Our target is a ParE toxin from Bacteroidota, part of the type II toxin-antitoxin system parDE.

Here is its sequence: MEEESSYVVDITPEGETYYYDLLKYLYSTHSEESADRKSDEILDMALSLDKMPNRGSDEDKLAFLGVGHKYLLYEVTTRKTIKIIYFIDNSAKMVYVTDFFPTEMDDSRIEERNQ

And here is our starting binder, an antibody Fv, with each chain numbered sequentially: VH: EVQLVESGGGLVRPGRSLRLSCTVSGFDLSDYSMSWVRQAPGKGLEWISFIRNIDDGTTKEYAASVKGRFTISRDDSKNIAYLQMNSLKTEDTAVYYCTRIGNRRLKYSRAHRMSVWGQGTTVTVSS VL: DIQMTQSPSSLSASVGDRVTITCRTSQDITRSVAWYQQKPGKAPKLLIFDARILFTGVPSRFSGSGSGTVFTLTISSLQPEDFAAYYCQQGLNNKITFGQGTRLEIK

Backbone model:
Amino acid sequence: MEEESSYVVDITPEGETYYYDLLKYLYSTHSEESADRKSDEILDMALSLDKMPNRGSDEDKLAFLGVGHKYLLYEVTTRKTIKIIYFIDNSAKMVYVTDFFPTEMDDSRIEERNQ
Amino acid sequence: EVQLVESGGGLVRPGRSLRLSCTVSGFDLSDYSMSWVRQAPGKGLEWISFIRNIDDGTTKEYAASVKGRFTISRDDSKNIAYLQMNSLKTEDTAVYYCTRIGNRRLKYSRAHRMSVWGQGTTVTVSS
Amino acid sequence: DIQMTQSPSSLSASVGDRVTITCRTSQDITRSVAWYQQKPGKAPKLLIFDARILFTGVPSRFSGSGSGTVFTLTISSLQPEDFAAYYCQQGLNNKITFGQGTRLEIK
């Protein structure tokens, strides 16, 4: 019997704020059509964590918290990527998306934004 | 280049019919919902109708002021949207704009915007 | 139907002024608000959508804020080309409603 684990994905209030910052960036730097597509794809990737959320990579910058933060990568351009940072509560069957982090920013900002 | 061009406006008598066309270029009409907005002389903007894209069921909505008299439609293969206006009244006198609704996915609130507008076509209903 | 009321209905201001236009709704629409600028004889242009997102190509002196039932459009330093009519718009519940408009005139 194959059982597909299904989680509820919740974007935290902080995650929502960072997603809106990302929207402002996309519409200021891309055509309307490109910004629409990229914003939809990023959100869809985050919401896809309702299944197989362990597939993400470990976020080493947050390892000191002991929560087990992970990330997925979305490529905006060949030189700009977004880390979708999250953690899993297996007992509650929840995934909490906490950040949409542009990788061109100083990595120390990951620690600041996700405490 | 993304562009909308309205045509078919003119002077008509009350009770008559007129069909407006909105010809699109620079994008695939089938991906987008489309809307009509009118503006009477010296007045504000009034939404009239919109028609959803195929992926959202091609459903239609109308403002109460025109429901039963106006019909919105689309021909995606020709990249044209239409507004059929029947039983015209003098209060239908306005500039009529076609607009493209936001992005392809209407379920997100950010799609509830009219980012592309035509230049408008004038309809005058007068005896 | 959701009612949208703009205030003020007209406003006189000088170049360089900070201007705020308010839109109030008859029910909670979360952030489903867009703002448009219209000059005489021209089609409207989208400025702001989703309450706070500046549309592509719009100058950064424009900003939006609000949620729920009260929304504002702010112009931080008025320029000569900003004298126009302004409209708020909502799209919740499969219908679209515009505010009645605000006319911004040179003082």
């Amino acid at each position: 019997m194959e059982e597909e684990s299904s989680y509820v994905v919740d974007i935290t209030p902080e995650g929502e704020t960072y997603y809106y910052d990302l929207l402002k960036y996309l519409y200021s730097t891309h055509s309307e059509e490109s910004a629409d597509r990229k914003s939809d794809e990023i959100l869809d990737m985050a919401l896809s964590l309702d299944k197989m959320p362990n597939r993400g990579s470990d976020e080493d910058k947050l390892a000191f918290l002991g929560v087990g933060h992970k990330y997925l990568l979305y490529e905006v351009t060949t030189r700009k990527t977004i880390k979708i940072i999250y953690f899993i509560d297996n007992s509650a069957k929840m995934v909490y998306v906490t950040d949409f982090f542009p990788t061109e920013m100083d990595d120390s900002r990951i620690e600041e934004r996700n405490q | 280049e993304v562009q909308l061009v309205e045509s078919g406006g003119g002077l008509v008598r009350p009770g008559r019919s007129l069909r407006l066309s909105c010809t699109v270029s620079g994008f695939d009409l089938s991906d987008y919902s489309m809307s009509w907005v009118r503006q009477a002389p010296g007045k504000g903007l009034e939404w009239i109708s919109f028609i959803r894209n195929i992926d959202d069921g091609t459903t239609k909505e109308y403002a109460a002021s025109v429901k039963g008299r106006f019909t919105i439609s689309r021909d995606d293969s020709k990249n044209i949207a239409y507004l059929q206006m029947n039983s015209l009244k003098t209060e239908d006198t306005a500039v009529y704009y076609c607009t493209r609704i936001g992005n392809r996915r209407l379920k997100y609130s950010r799609a509830h915007r009219m980012s592309v507008w035509g230049q408008g076509t004038t309809v005058t209903v007068s005896s | 139907d959701i009612q949208m009321t703009q205030s003020p209905s007209s406003l006189s201001a000088s170049v360089g002024d900070r201007v705020t236009i308010t839109c109030r709704t008859s029910q909670d629409i979360t952030r489903s608000v867009a703002w448009y600028q219209q000059k005489p004889g021209k089609a409207p242009k989208l400025l702001i959508f989703d309450a706070r997102i500046l549309f592509t190509g719009v100058p950064s002196r424009f900003s939006g804020s609000g949620s729920g039932t009260v929304f504002t459009l702010t112009i931080s330093s008025l320029q000569p080309e900003d004298f126009a009519a302004y409209y708020c718009q909502q799209g919740l519940n499969n219908k679209i409603t515009f505010g009645q408009g605000t006319r911004l005139e040179i003082k």

Every structure and every change in binding here is computed, and none has been measured.

## Mutant 1

We begin with heavy N103S and light F49Y. Heavy N103, in CDR-H3, rests against the target's D36 and hydrogen-bonds to its D40, while light F49, in the framework, leans on target Y27.

Modelled with the target, this mutant appears to bind far more weakly than the parent sequence, our best design so far. It has no reliable pose, and we can't separate the effects of the shorter serine and the added tyrosine hydroxyl. We keep neither replacement.

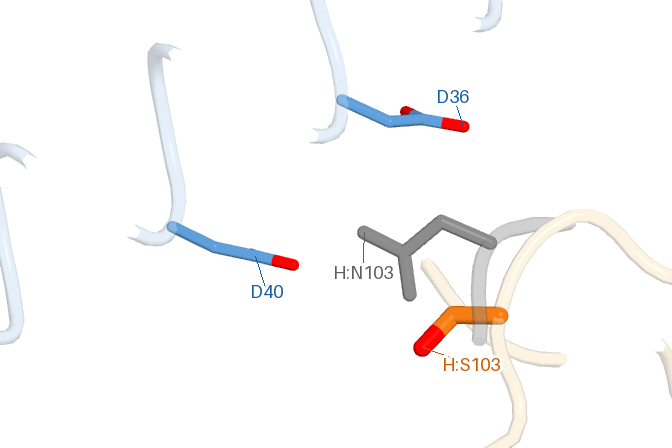
Heavy N103S near target D36 and D40, overlaid on the parent pose, with the old side chain gray, the new one orange and target residues blue. Here and below, any dashes link polar atoms that lie close in one sampled model; the description keeps to bonds found in a majority of the models.

## Mutant 2

Now take heavy N103H, R110N and R113H. We have just met heavy N103. Heavy R110 touches target L23, hydrogen-bonds to S39 and forms a salt bridge with D40, while heavy R113 pairs with target E32 and D36.

Carrying these replacements, the binder is predicted to attach far less firmly, so we discard them. Its position is uncertain, but removing positive charge opposite an acidic helix is a plausible cause.

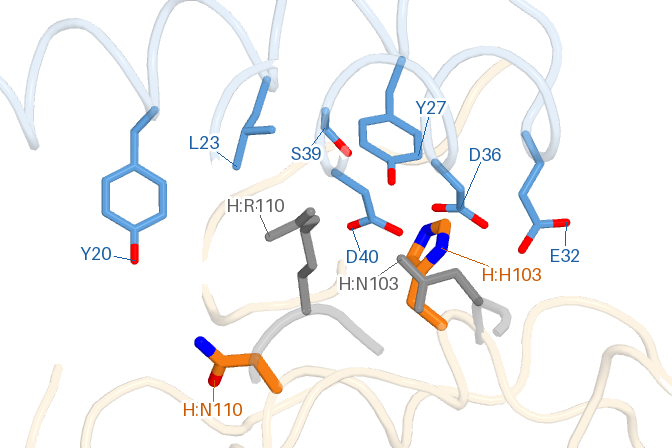
Heavy R110N and N103H, overlaid on the parent pose, near target L23, D36, S39 and D40.

## Mutant 3

Here we combine heavy R110I, heavy S115H and light F49L. The arginine pairs with target D40, the serine hydrogen-bonds to target E32, and the phenylalanine meets target Y27.

Against the parent sequence, this mutant ranks far lower for predicted binding and is dropped. No dependable complex emerges. Isoleucine cannot form a salt bridge, though the bulkier histidine or the lost aromatic ring could also matter.

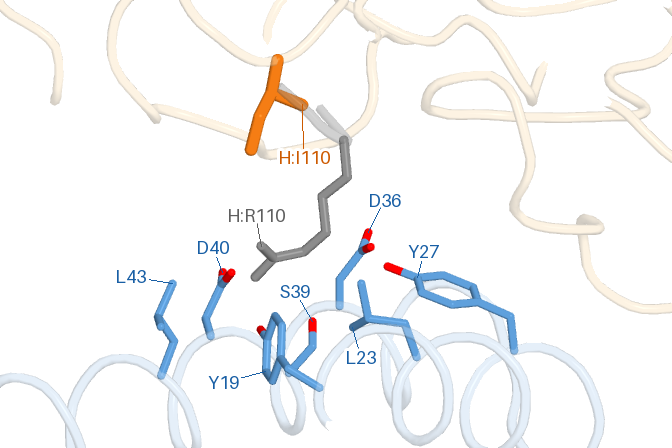
Heavy R110I, overlaid on the parent pose, near target L23, S39 and D40.

## Mutant 4

Next come heavy R113Q and V116T in CDR-H3. The arginine bridges to target E32 and D36, whereas the valine only grazes E32.

Predicted affinity is far lower, and the parent sequence stays. The glutamine finds no lasting partner, and the threonine still grazes E32. Heavy Y108 picks up target I11, and light F55 takes over from light I53 against target Y27. The lost charge pairing is the likeliest cause, although this mutant doesn't isolate it.

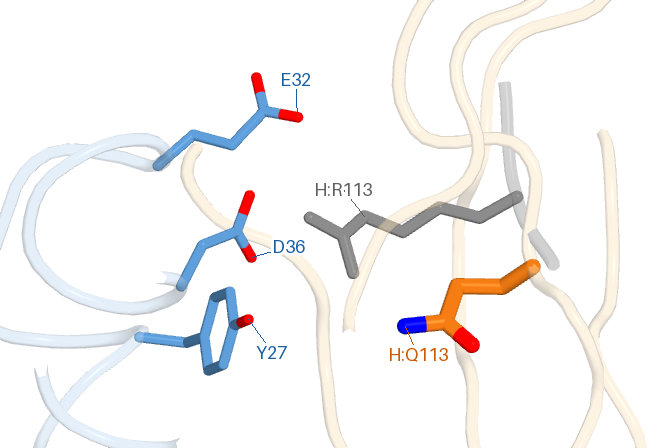
Heavy R113Q with target Y27, E32 and D36.

## Mutant 5

What about heavy K107N alone? This CDR-H3 lysine has no stable contact with the target.

The mutant shows poorer predicted binding, so we leave it. The asparagine just brushes target L47, which explains little. Perhaps the lysine's charge attracts this acidic surface from a distance.

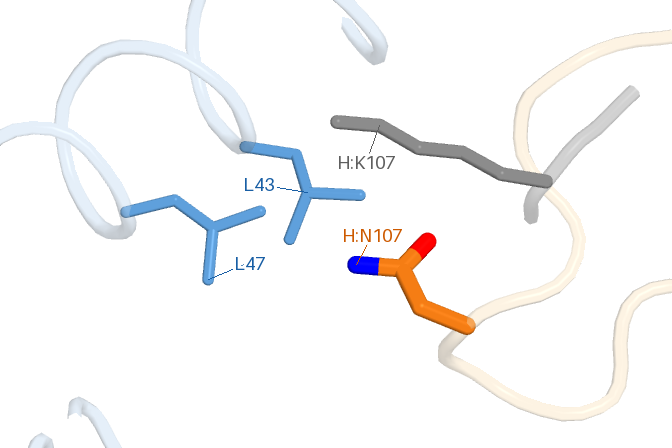
Heavy K107N near target L43 and L47, with the parent overlaid on the new pose.

## Mutant 6

Now we pair heavy R110D with light T56V. The arginine contacts target L23, S39 and D40, and the threonine, in CDR-L2, hydrogen-bonds to the backbone of target Y27.

In the model, this looks like a far weaker binder, and we set it aside. Without a trustworthy pose we can only reason from chemistry: aspartate may repel target D40, and valine lacks threonine's hydrogen-bonding hydroxyl.

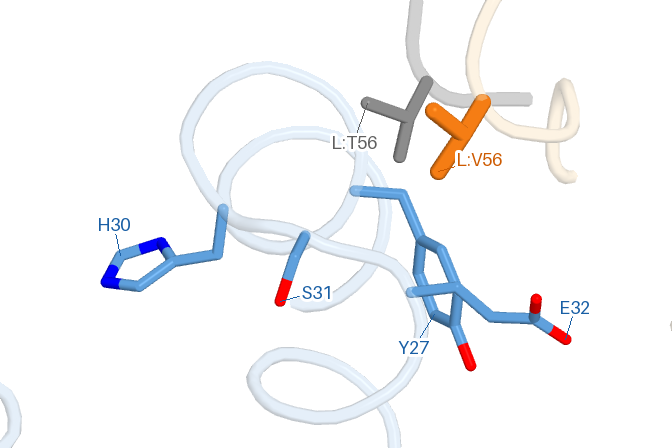
Light T56V with target Y27, H30, S31 and E32.

## Mutant 7

Heavy Y108L changes a CDR-H3 tyrosine that lies against target D40 and L43 and hydrogen-bonds to D44.

With leucine here, the binder is expected to hold less firmly, so tyrosine stays. The leucine settles against target E16 and Y19 instead. That packing apparently fails to make up for the ring and its hydrogen bond.

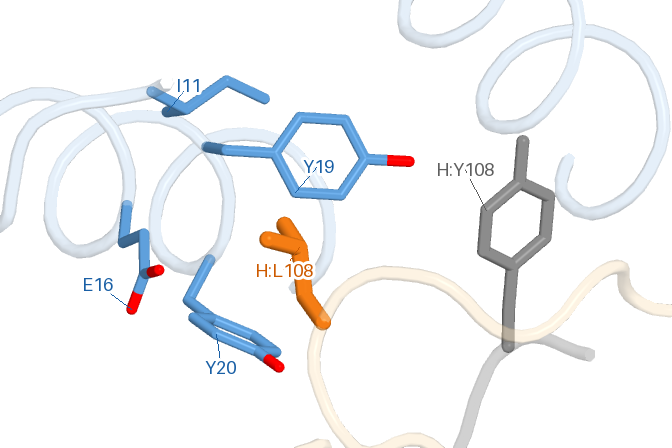
Heavy Y108L near target E16 and Y19, with the parent overlaid on the new pose.

## Mutant 8

Consider heavy I101L, heavy R105V and light F55H. In CDR-H3, the isoleucine makes no persistent contact and the arginine pairs with target D44. The phenylalanine, in CDR-L2, rests on target E32.

Compared with the parent sequence, the mutant ranks lower for computed binding and isn't kept. The leucine remains unengaged, the histidine still meets E32, and the valine lies against target Y20. Losing the salt bridge to D44 may be the main cost, but any of the replacements could contribute.

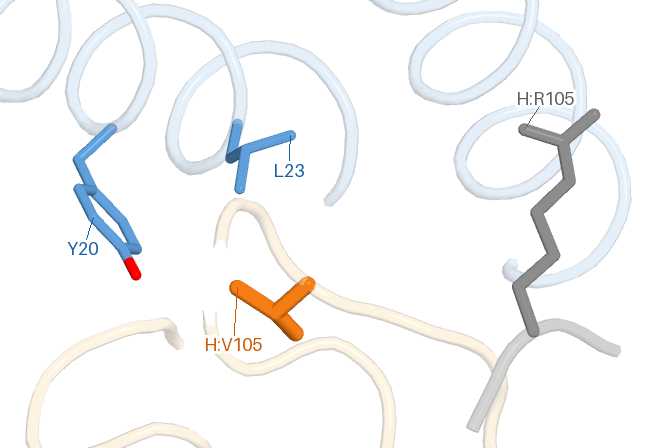
Heavy R105V near target Y20 and L23, with the parent overlaid on the new pose.

## Mutant 9

Heavy R100I acts near the base of CDR-H3, where the arginine forms salt bridges with target E32 and E33.

Computed affinity falls far below that of the parent sequence, so we retain arginine. The mutant can't be placed reliably, but this lone replacement suggests that these glutamates need a positive partner, which isoleucine cannot be.

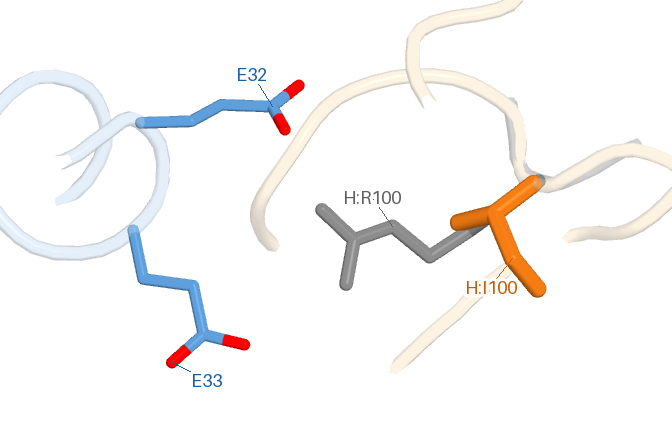
Heavy R100I, overlaid on the parent pose, near target E32 and E33.

## Mutant 10

Here are heavy R110T, heavy V116N and light F49V together. The original residues respectively pair with target D40, skim target E32 and press against target Y27.

This mutant shows far poorer predicted binding and goes no further. Its pose is unresolved. Each mutant so far lacking heavy R110 fares badly, which hints that its reach and charge matter, but each has other replacements too.

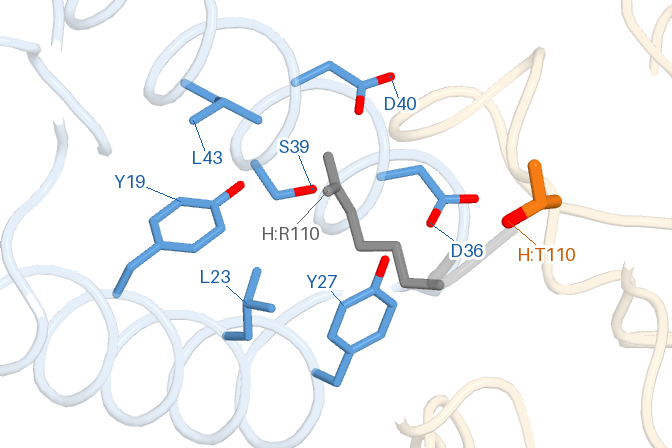
Heavy R110T, overlaid on the parent pose, near target L23, S39 and D40.

## Mutant 11

With heavy R113S, we change only the arginine that pairs with target E32 and D36.

Modelled in complex, this seems a far weaker binder, and the parent sequence stands. We get no reliable contacts, but serine is presumably a poor substitute because it is short and uncharged.

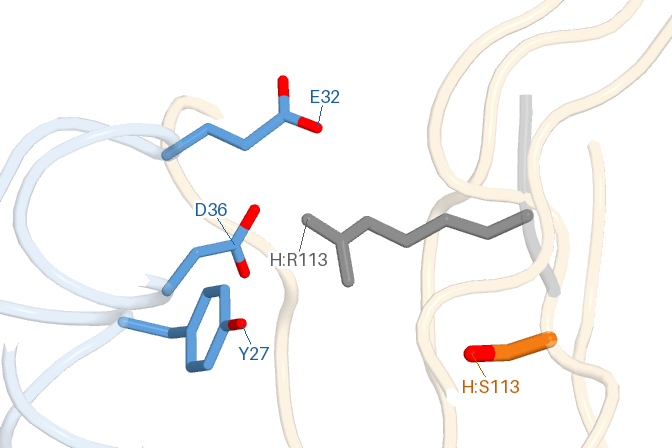
Heavy R113S with target Y27, E32 and D36.

## Mutant 12

Heavy R113Y puts a large aromatic residue at the same position, opposite target E32 and D36.

Carrying tyrosine, the binder is predicted to attach far less firmly, so we keep arginine. The pose is again uncertain. Taken with glutamine and serine, this suggests that neither bulk nor hydrogen bonding replaces positive charge here.

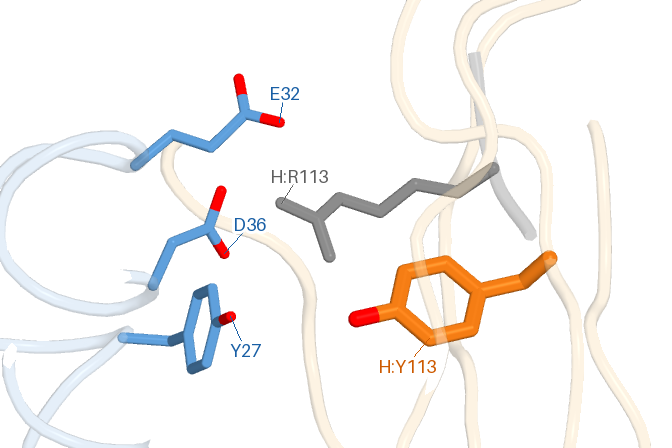
Heavy R113Y with target Y27, E32 and D36.

## Mutant 13

Now take heavy D31N and light R52D. The aspartate, in CDR-H1, has no regular target partner, and the arginine, in CDR-L2, only just reaches target K24.

Set against the parent sequence, this mutant ranks higher for predicted binding, and both replacements go forward. Light D52 forms a salt bridge with K24. Elsewhere, heavy R104 meets target D36, heavy R105 gains a backbone hydrogen bond with target D40, and heavy R113 hydrogen-bonds to target Y27. Turning like charges into an opposite pair probably helps, though heavy D31N may also contribute by making the binder less negative.

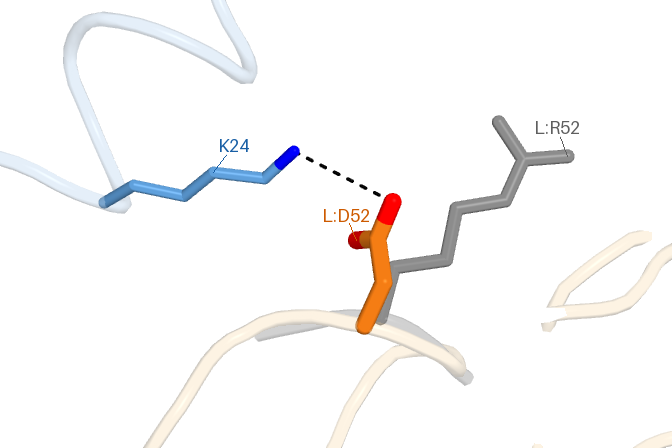
Light R52D with target K24.

## Mutant 14

In our new parent sequence, we make heavy R104T. This CDR-H3 arginine hydrogen-bonds to target Y19, lies along D36 and D40, and forms a salt bridge with D40.

Predicted affinity is higher, and this becomes the parent sequence. The threonine itself only brushes target Y20 and L23. But heavy R105 trades its backbone hydrogen bond with target D40 for a salt bridge and leans on target L43, while heavy L106 meets target E16. The smaller residue may let the loop settle better, with its neighbour taking over D40.

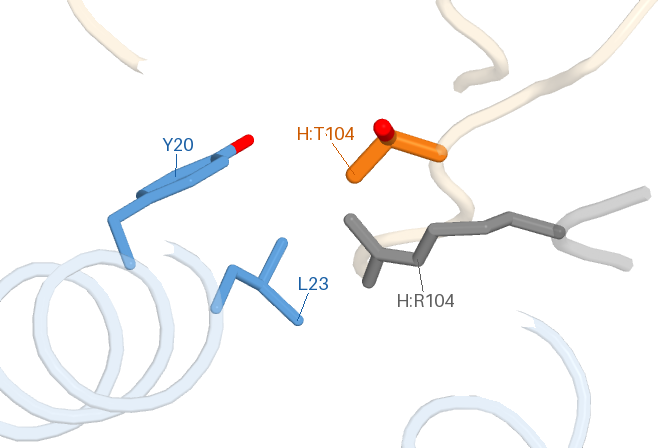
Heavy R104T near target Y20 and L23, with the previous parent overlaid on the new pose.

## Mutant 15

Next we combine heavy G102R, heavy K107N and light F55N. The CDR-H3 glycine has no steady partner, the lysine by now forms salt bridges with target D10 and E16, and the phenylalanine rests on target E32.

The mutant shows better predicted binding, so all three join the parent sequence. Heavy R102 pairs with target D36 and D40 and hydrogen-bonds to S39 and the D36 backbone. Heavy N107 hydrogen-bonds to target D10, E16 and the I11 backbone, while light N55 merely skims target Y27 and E32. Heavy R100 takes over from heavy R113 at target D36, heavy V2 meets target E33, and light T56 meets target S31.

The new arginine is a tempting explanation, but its effect isn't isolated. And recall that heavy K107N alone lowers predicted binding in the starting design. It may suit the altered loop, or its cost may simply be outweighed.

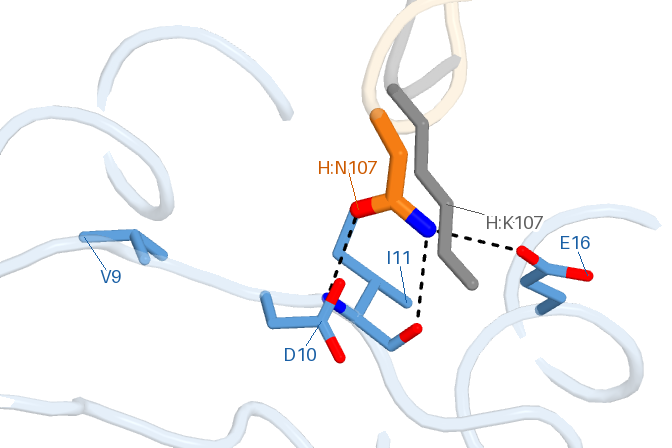
Heavy K107N with target V9, D10, I11 and E16.

## Mutant 16

Now consider heavy R100V with light N55Y. The arginine pairs with target E32, E33 and D36, and the asparagine lightly touches target Y27 and E32.

Modelled with the target, this appears a weaker binder, and we keep neither replacement. The tyrosine packs against E32 and hydrogen-bonds to it, but the valine makes no lasting contact. Heavy R113 regains target D36 and light I53 regains target Y27. Meanwhile, heavy V2 leaves target E33, and heavy Y32 and R102 lose hydrogen bonds to D36. As with heavy R100I, the missing charge is the likely cost.

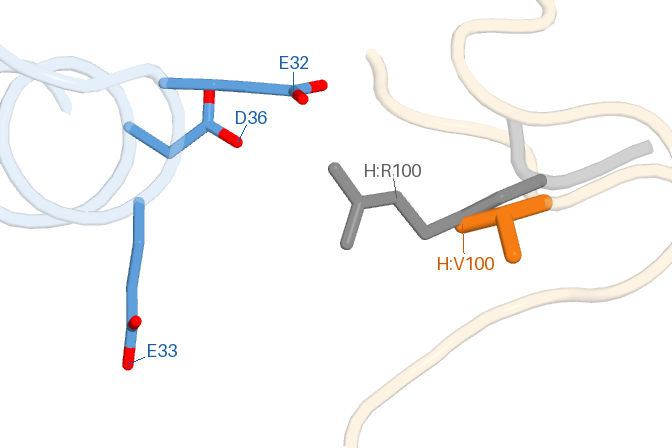
Heavy R100V with target E32, E33 and D36.

## What this target wants

Our best design is mutant 15, predicted to bind far better than the start, with a confidently modelled interface. It carries heavy D31N, G102R, R104T and K107N, and light R52D and F55N.

Here is its sequence: VH: EVQLVESGGGLVRPGRSLRLSCTVSGFDLSNYSMSWVRQAPGKGLEWISFIRNIDDGTTKEYAASVKGRFTISRDDSKNIAYLQMNSLKTEDTAVYYCTRIRNTRLNYSRAHRMSVWGQGTTVTVSS VL: DIQMTQSPSSLSASVGDRVTITCRTSQDITRSVAWYQQKPGKAPKLLIFDADILNTGVPSRFSGSGSGTVFTLTISSLQPEDFAAYYCQQGLNNKITFGQGTRLEIK

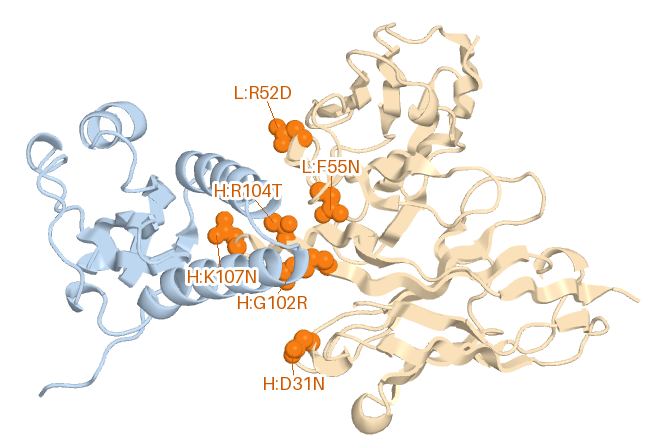
The whole final complex, with the target pale blue, the binder pale orange and side chains that differ from the start as orange spheres.

Above all, the predictions favor well-placed arginines along the target's acidic helix: heavy R100 for E32, E33 and D36, heavy R102 for D36 and D40, and heavy R105 for D40 and D44. Placement seems to matter more than total charge, since threonine is preferred to arginine at heavy 104.

Around these, the favored design sets hydrophobic residues against the neighbouring helix, with heavy L106 on target Y19 and Y20, light I53 on target L23, and light F49 on target Y27. It offers an acid at light 52 for target K24, and hydrogen-bonding side chains at heavy 107 and light 56 for the target's backbone.

The predictions argue against neutral residues at heavy 100 or 113. In the starting design they also disfavor leucine at heavy 108 and every combination that removes heavy R110. But neither position is among the final contacts, and heavy R113 ends up only hydrogen-bonding to target Y27, so those three preferences may depend on how the loop sits.